Researcher: What surface does this antibody Fv cover on its target, a polyhydroxyalkanoic acid system protein from Burkholderiales?

Modeller: A mostly helical patch rich in phenylalanine and leucine, bordered by polar and charged residues. None of these binders has been made or tested; structures and binding effects alike are predictions.

Researcher: The target sequence is MTDIRITRSHGLPPEQARSAAQKMADRMVSEFDMKTQWNGDVLAFERSGVSGTLALRENEAQVEVKLDFLFKAFASTLEEKIARNMDKAFGIPA

The starting VH and VL are VH: EVQLVQSGAEVKKPGSSVKVSCKASGGNMKHLLISWVRQAPGQGLEWMGVINVNDGDANYAQKFQGRVTITADESTSTAYMELSSLRSEDTAVYYCARITGLEETLSLTYYWGQGTLVTVSS VL: NFMLTQPHSVSESPGKTVTISCTRSSGSITLNYVQWYQQRPGSAPTTVIYDNSKRPSGVPDRFSGSIDSSSNSASLTISGLKTEDEADYYCQSYDSSVDRAVFGGGTKLTVL

Numbering runs sequentially along each chain. In the first trial, would VH L108V with VL Y33N compromise the hold?

Modeller: Unlikely; the predicted hold stays about the same. In CDR-H3, valine keeps target F71 but loses L70 and F74. In CDR-L1, asparagine keeps target S48 but loses R47 and the hydrogen bond to D33. New packing by VH L102 may compensate. Only improvements carry forward, so the parent sequence stands.

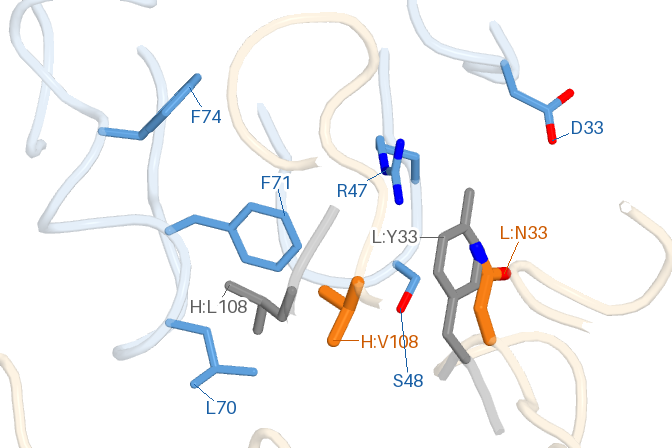
VL Y33N and VH L108V near target D33, S48 and F71, with old side chains gray, new ones orange and target residues blue. Dashes in these pictures mark polar contacts in a single prediction; a bond that most other predictions lack is treated as absent in the text.

Researcher: Does VL D99R, in CDR-L3, reduce the hold?

Modeller: Yes, the modelled hold weakens. Arginine still meets target F69 and removes a like-charge pairing with D68, but VL Y33 loses its backbone hydrogen bond to target S48. The longer side chain may fit poorly.

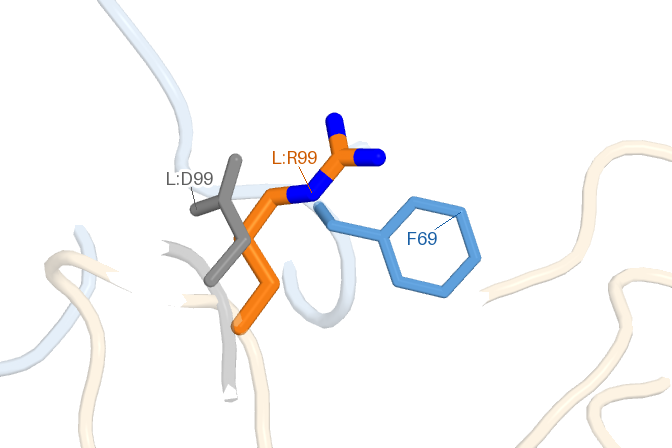
VL D99R beside target F69.

Researcher: Which way does VL D99S shift affinity?

Modeller: Neither way, by prediction. Serine also retains target F69 and removes the charge near D68, suggesting that this repulsion costs little.

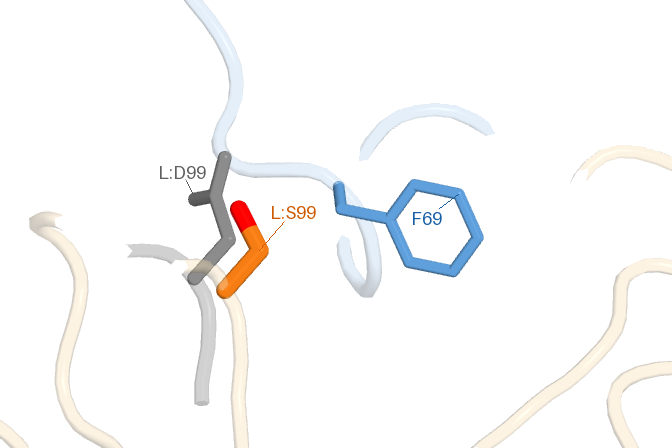
VL D99S beside target F69.

Researcher: Would VH L106V with L108Q loosen the grip?

Modeller: No, it is expected to stay similar. Valine keeps target F32 and the backbone bond to R47, trading F74 and L78 for F71. Polar glutamine only grazes target L70 and F71. Fresh contacts from VH H31 and L102 to target F74 may offset the losses.

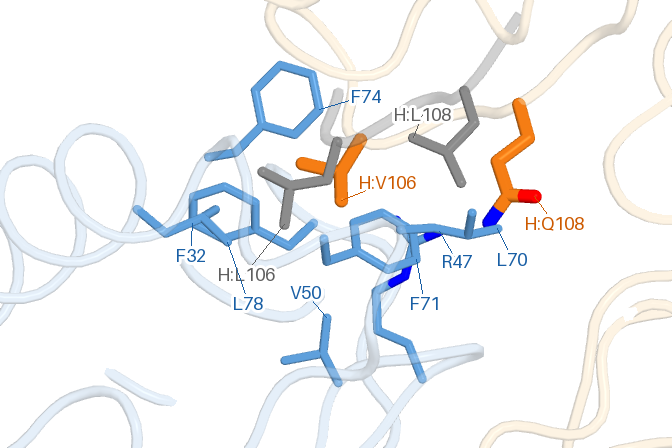
VH L106V and L108Q among target F32, R47, L70, F71 and F74.

Researcher: Does VH N52L with VL Y33D weaken binding?

Modeller: Yes, predicted binding weakens, and the Fv sits differently. The CDR-H2 leucine meets target F74, where asparagine only brushed F69. The aspartate loses tyrosine's contacts with target D33, R47 and S48. Repulsion from target D33 is plausible, but neither mutation is isolated.

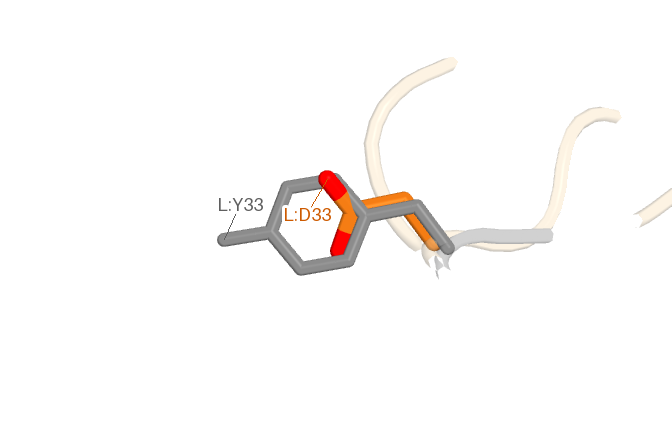
VL Y33D, with the old binder laid onto the new pose.

Researcher: Where does affinity go with VH S107M and VL Y94I?

Modeller: Downward, as computed. Methionine loses serine's faint contact with target F74, while the CDR-L3 isoleucine keeps L70. Nearby, VH L106 leaves target F74 and VH L108 leaves target L70, so CDR-H3 may sit less well.

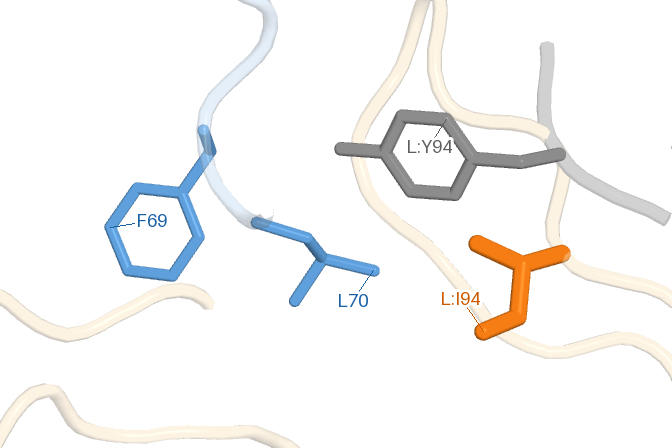
VL Y94I near target F69 and L70.

Researcher: Would VH S107F, again with VL Y94I, compromise the hold?

Modeller: Yes, that is the prediction. Phenylalanine finds no stable partner, and although isoleucine retains target L70, the Fv shifts and VH V50 and D57 leave target F69. Both trials combine Y94I with a bulkier VH 107, so either could be responsible.

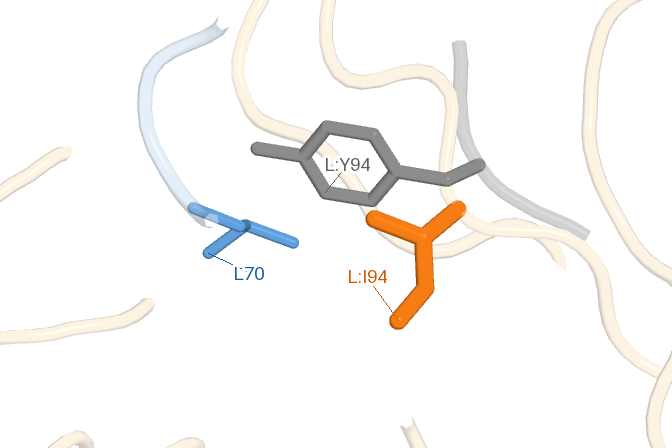
VL Y94I beside target L70, with the old binder laid onto the new pose.

Researcher: Does VH T109V reduce the hold?

Modeller: No, the predicted hold becomes far firmer, and this becomes the parent sequence. Neither residue at this CDR-H3 position steadily touches the target, so contacts don't explain it. Replacing a hydroxyl with a methyl might help the loop's internal packing.

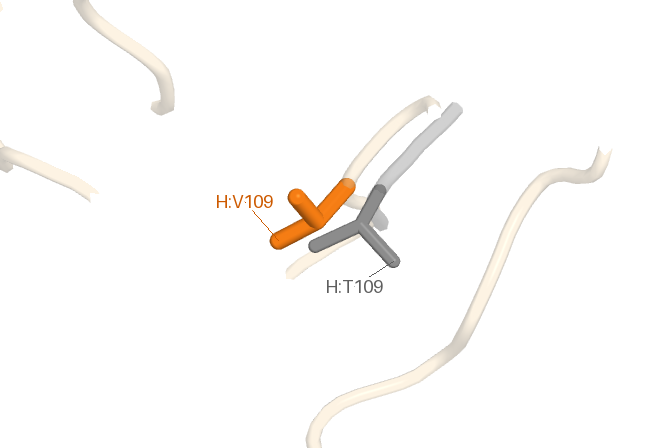
VH T109V, with no target residue close enough to draw.

Researcher: Predict how VH E104K with L106I shifts affinity.

Modeller: Downward; modelled affinity drops. Lysine, like glutamate, only skims target E31 and K81. Isoleucine exchanges target F74 for F71 and loses the backbone bond to R47, while VH E103 loses its hydrogen bond to target T77. Those bonds may matter, though the mutations' shares are unclear.

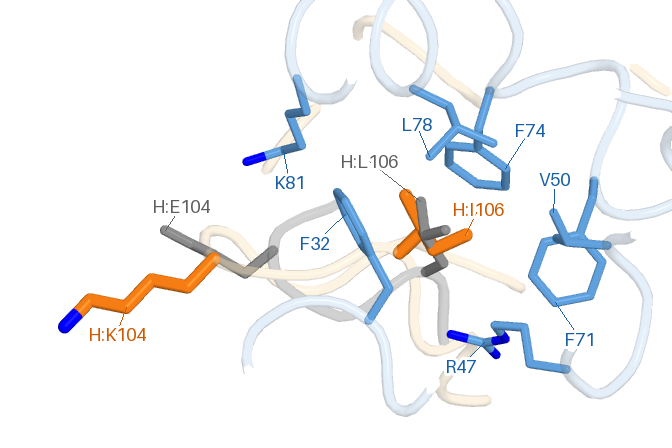
VH L106I and E104K near target F32, R47, F74 and K81.

Researcher: Would VH H31M with E103N loosen the grip?

Modeller: Unlikely; the computed grip is similar. In CDR-H1, methionine gives up the hydrogen bond to target A73's backbone but lies against A73 and F74. In CDR-H3, asparagine loses target F74 and touches T77 without bonding. Added nonpolar contact may balance these losses.

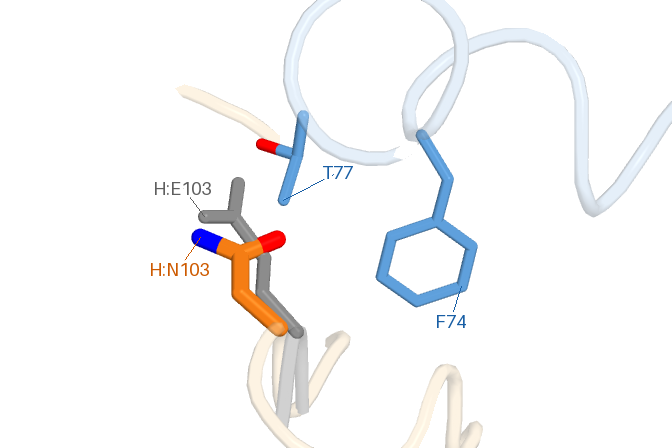
VH E103N beside target F74 and T77.

Researcher: Does VH Y110F weaken binding?

Modeller: Yes, binding is predicted to weaken. This CDR-H3 tyrosine only brushes target L70, and phenylalanine has no lasting contact. That explains little; the hydroxyl may support the antibody's own structure.

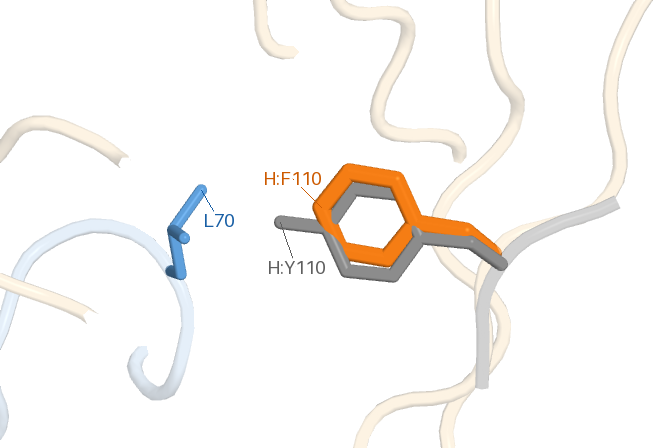
VH Y110F near target L70.

Researcher: Which way does VH N59M move affinity?

Modeller: Neither; expected affinity is about level. Both side chains rest against target F69 from CDR-H2, so extra hydrophobicity seems to add little here.

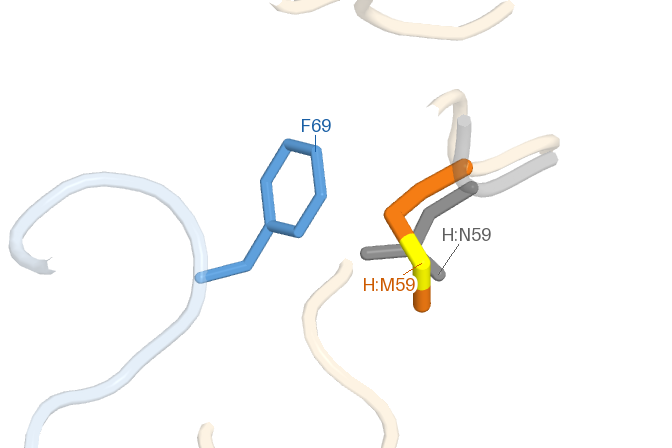
VH N59M beside target F69.

Researcher: Would VH H31Y with T105E compromise the hold?

Modeller: Probably not; the modelled hold is much the same. Tyrosine bonds to target T77 instead of A73's backbone and adds packing on F74. Glutamate keeps the bond to target R47, which uses the binder's backbone and so may tolerate different side chains.

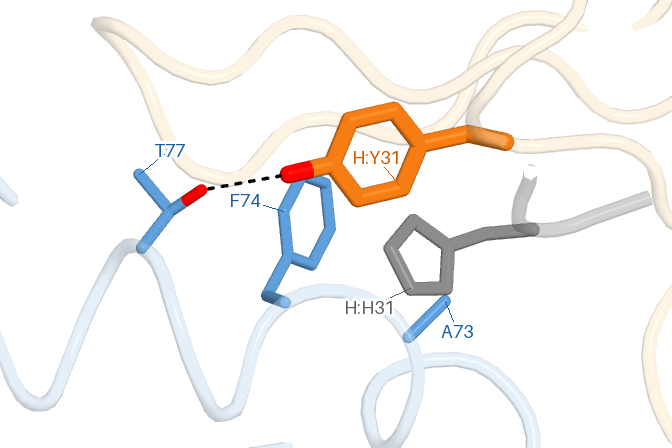
VH H31Y near target A73, F74 and T77.

Researcher: Does VH A58V with G101I reduce the hold?

Modeller: No, the predicted hold tightens, and both join the parent sequence. In CDR-H2, valine merely grazes target F69, as alanine does. In CDR-H3, isoleucine settles against target F71 and F74, where glycine scarcely reaches F74. Covering those rings is a plausible cause, though the mutations aren't separated.

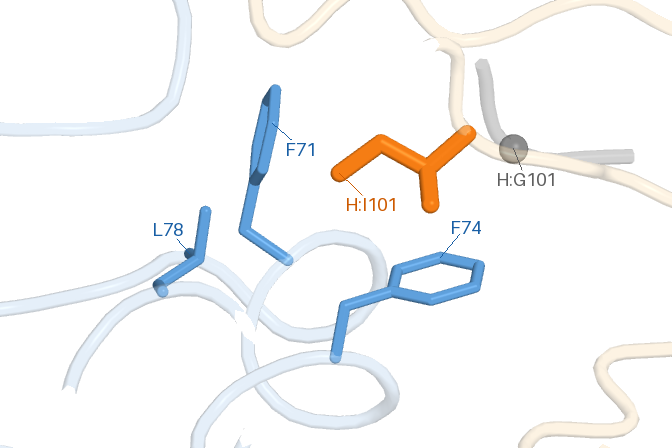
VH G101I near target F71, F74 and L78.

Researcher: Where does VL Y94W take affinity?

Modeller: It stays about level in the prediction. Tryptophan keeps tyrosine's contacts with target D68 and L70 and adds F69, so either aromatic side chain appears adequate.

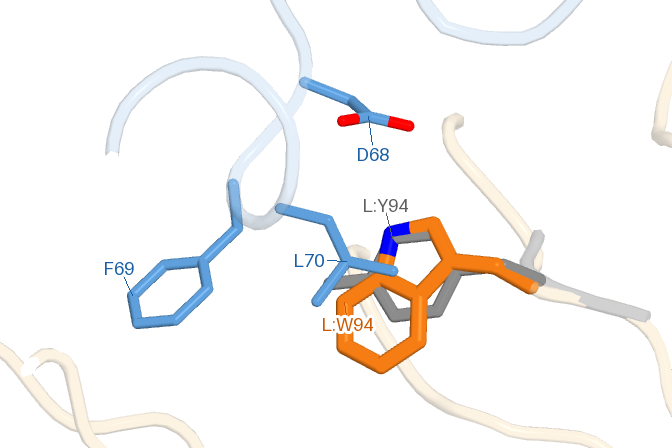
VL Y94W beside target D68, F69 and L70.

Researcher: Would VH L32V with I101L loosen the grip?

Modeller: No, it is expected to tighten, and both enter the parent sequence. Position 32, in CDR-H1, has no steady target contact either way. Leucine at 101 keeps target F74 but leaves F71, and VH K30 gains a salt bridge to target E80. The pair may subtly reseat the loops.

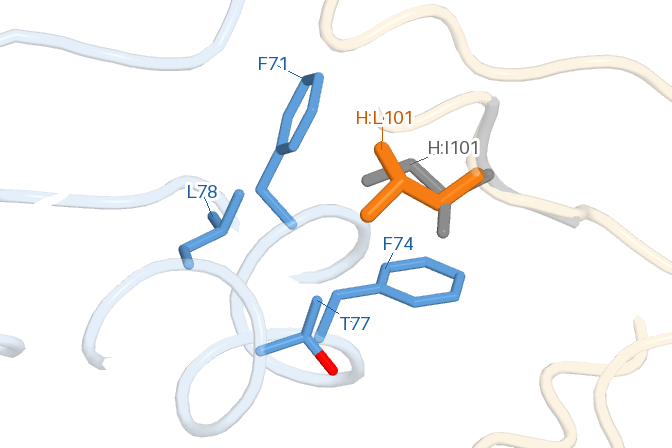
VH I101L near target F71, F74, T77 and L78.

Researcher: Does VH L101I with L108Y weaken binding?

Modeller: Yes, computed binding weakens. Isoleucine regains target F71, while tyrosine keeps L70 and F71, loses F74 and hydrogen-bonds to D68. The salt bridge to target E80 and some CDR-H2 packing disappear, apparently outweighing the gains, which include a bridge from VH E103 to target K81.

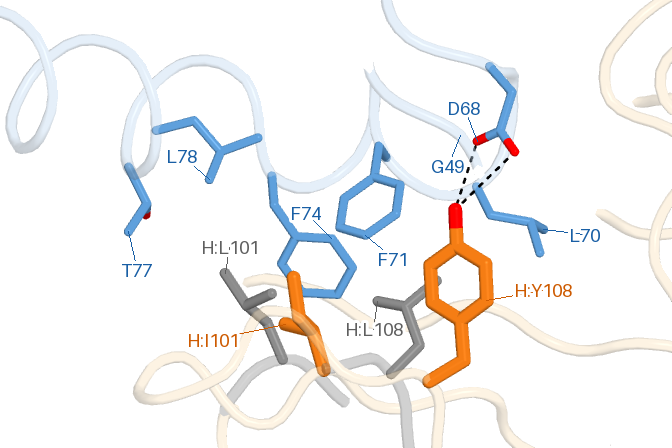
VH L108Y and L101I among target D68, L70, F71 and F74.

Researcher: Predict how VH V58I with VL D51Y shifts affinity.

Modeller: Predicted affinity hardly moves. Isoleucine still just skims target F69, and the CDR-L2 tyrosine brushes F71 as well as R47. Hydrogen bonds to target S48 rearrange without evident benefit.

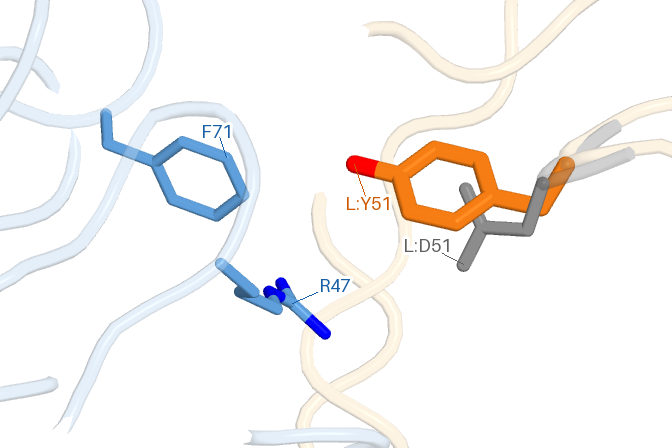
VL D51Y near target R47 and F71.

Researcher: Which design ranks best overall?

Modeller: The one carrying VH L32V, A58V, G101L and T109V, with VL unchanged. It is predicted to bind far better than the start, with a confidently modelled interface.

Its sequence is VH: EVQLVQSGAEVKKPGSSVKVSCKASGGNMKHVLISWVRQAPGQGLEWMGVINVNDGDVNYAQKFQGRVTITADESTSTAYMELSSLRSEDTAVYYCARITLLEETLSLVYYWGQGTLVTVSS VL: NFMLTQPHSVSESPGKTVTISCTRSSGSITLNYVQWYQQRPGSAPTTVIYDNSKRPSGVPDRFSGSIDSSSNSASLTISGLKTEDEADYYCQSYDSSVDRAVFGGGTKLTVL

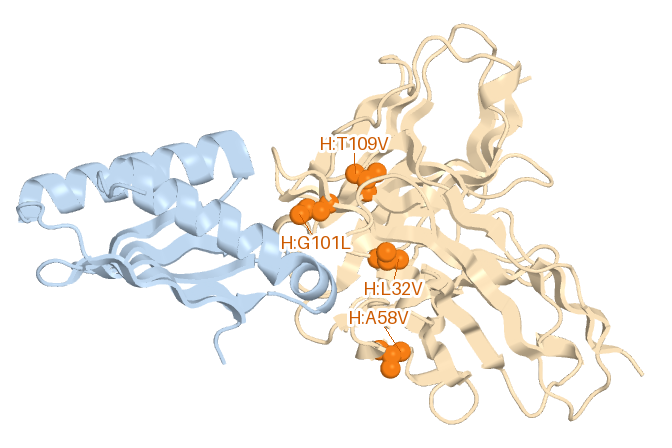
The final complex, with the target pale blue, the binder pale orange and side chains that differ from the start as orange spheres.

Researcher: What does this target want from a binder?

Modeller: The predictions favor nonpolar cover for its hydrophobic patch: VH L33, V50, I99, L101 and L108 over target F69, L70, F71 and F74, VH L106 against target F32 and L78, and an aromatic VL 94 beside target L70. Polar partners line the rim. VH K30 meets target E80, VH H31 meets target A73 and T77, the CDR-H3 backbone meets target R47, and VL Y33 and S96 meet target D33 and D68 respectively. Several of these positions tolerate substitution, while two with little or no contact matter: VH 109 favors valine over threonine, and VH 110 tyrosine over phenylalanine.

The predictions also disfavor arginine at VL 99 and several combinations whose members can't be blamed separately: VL Y33D with VH N52L, VL Y94I with a bulky VH 107, VH E104K with L106I, and VH L101I with L108Y.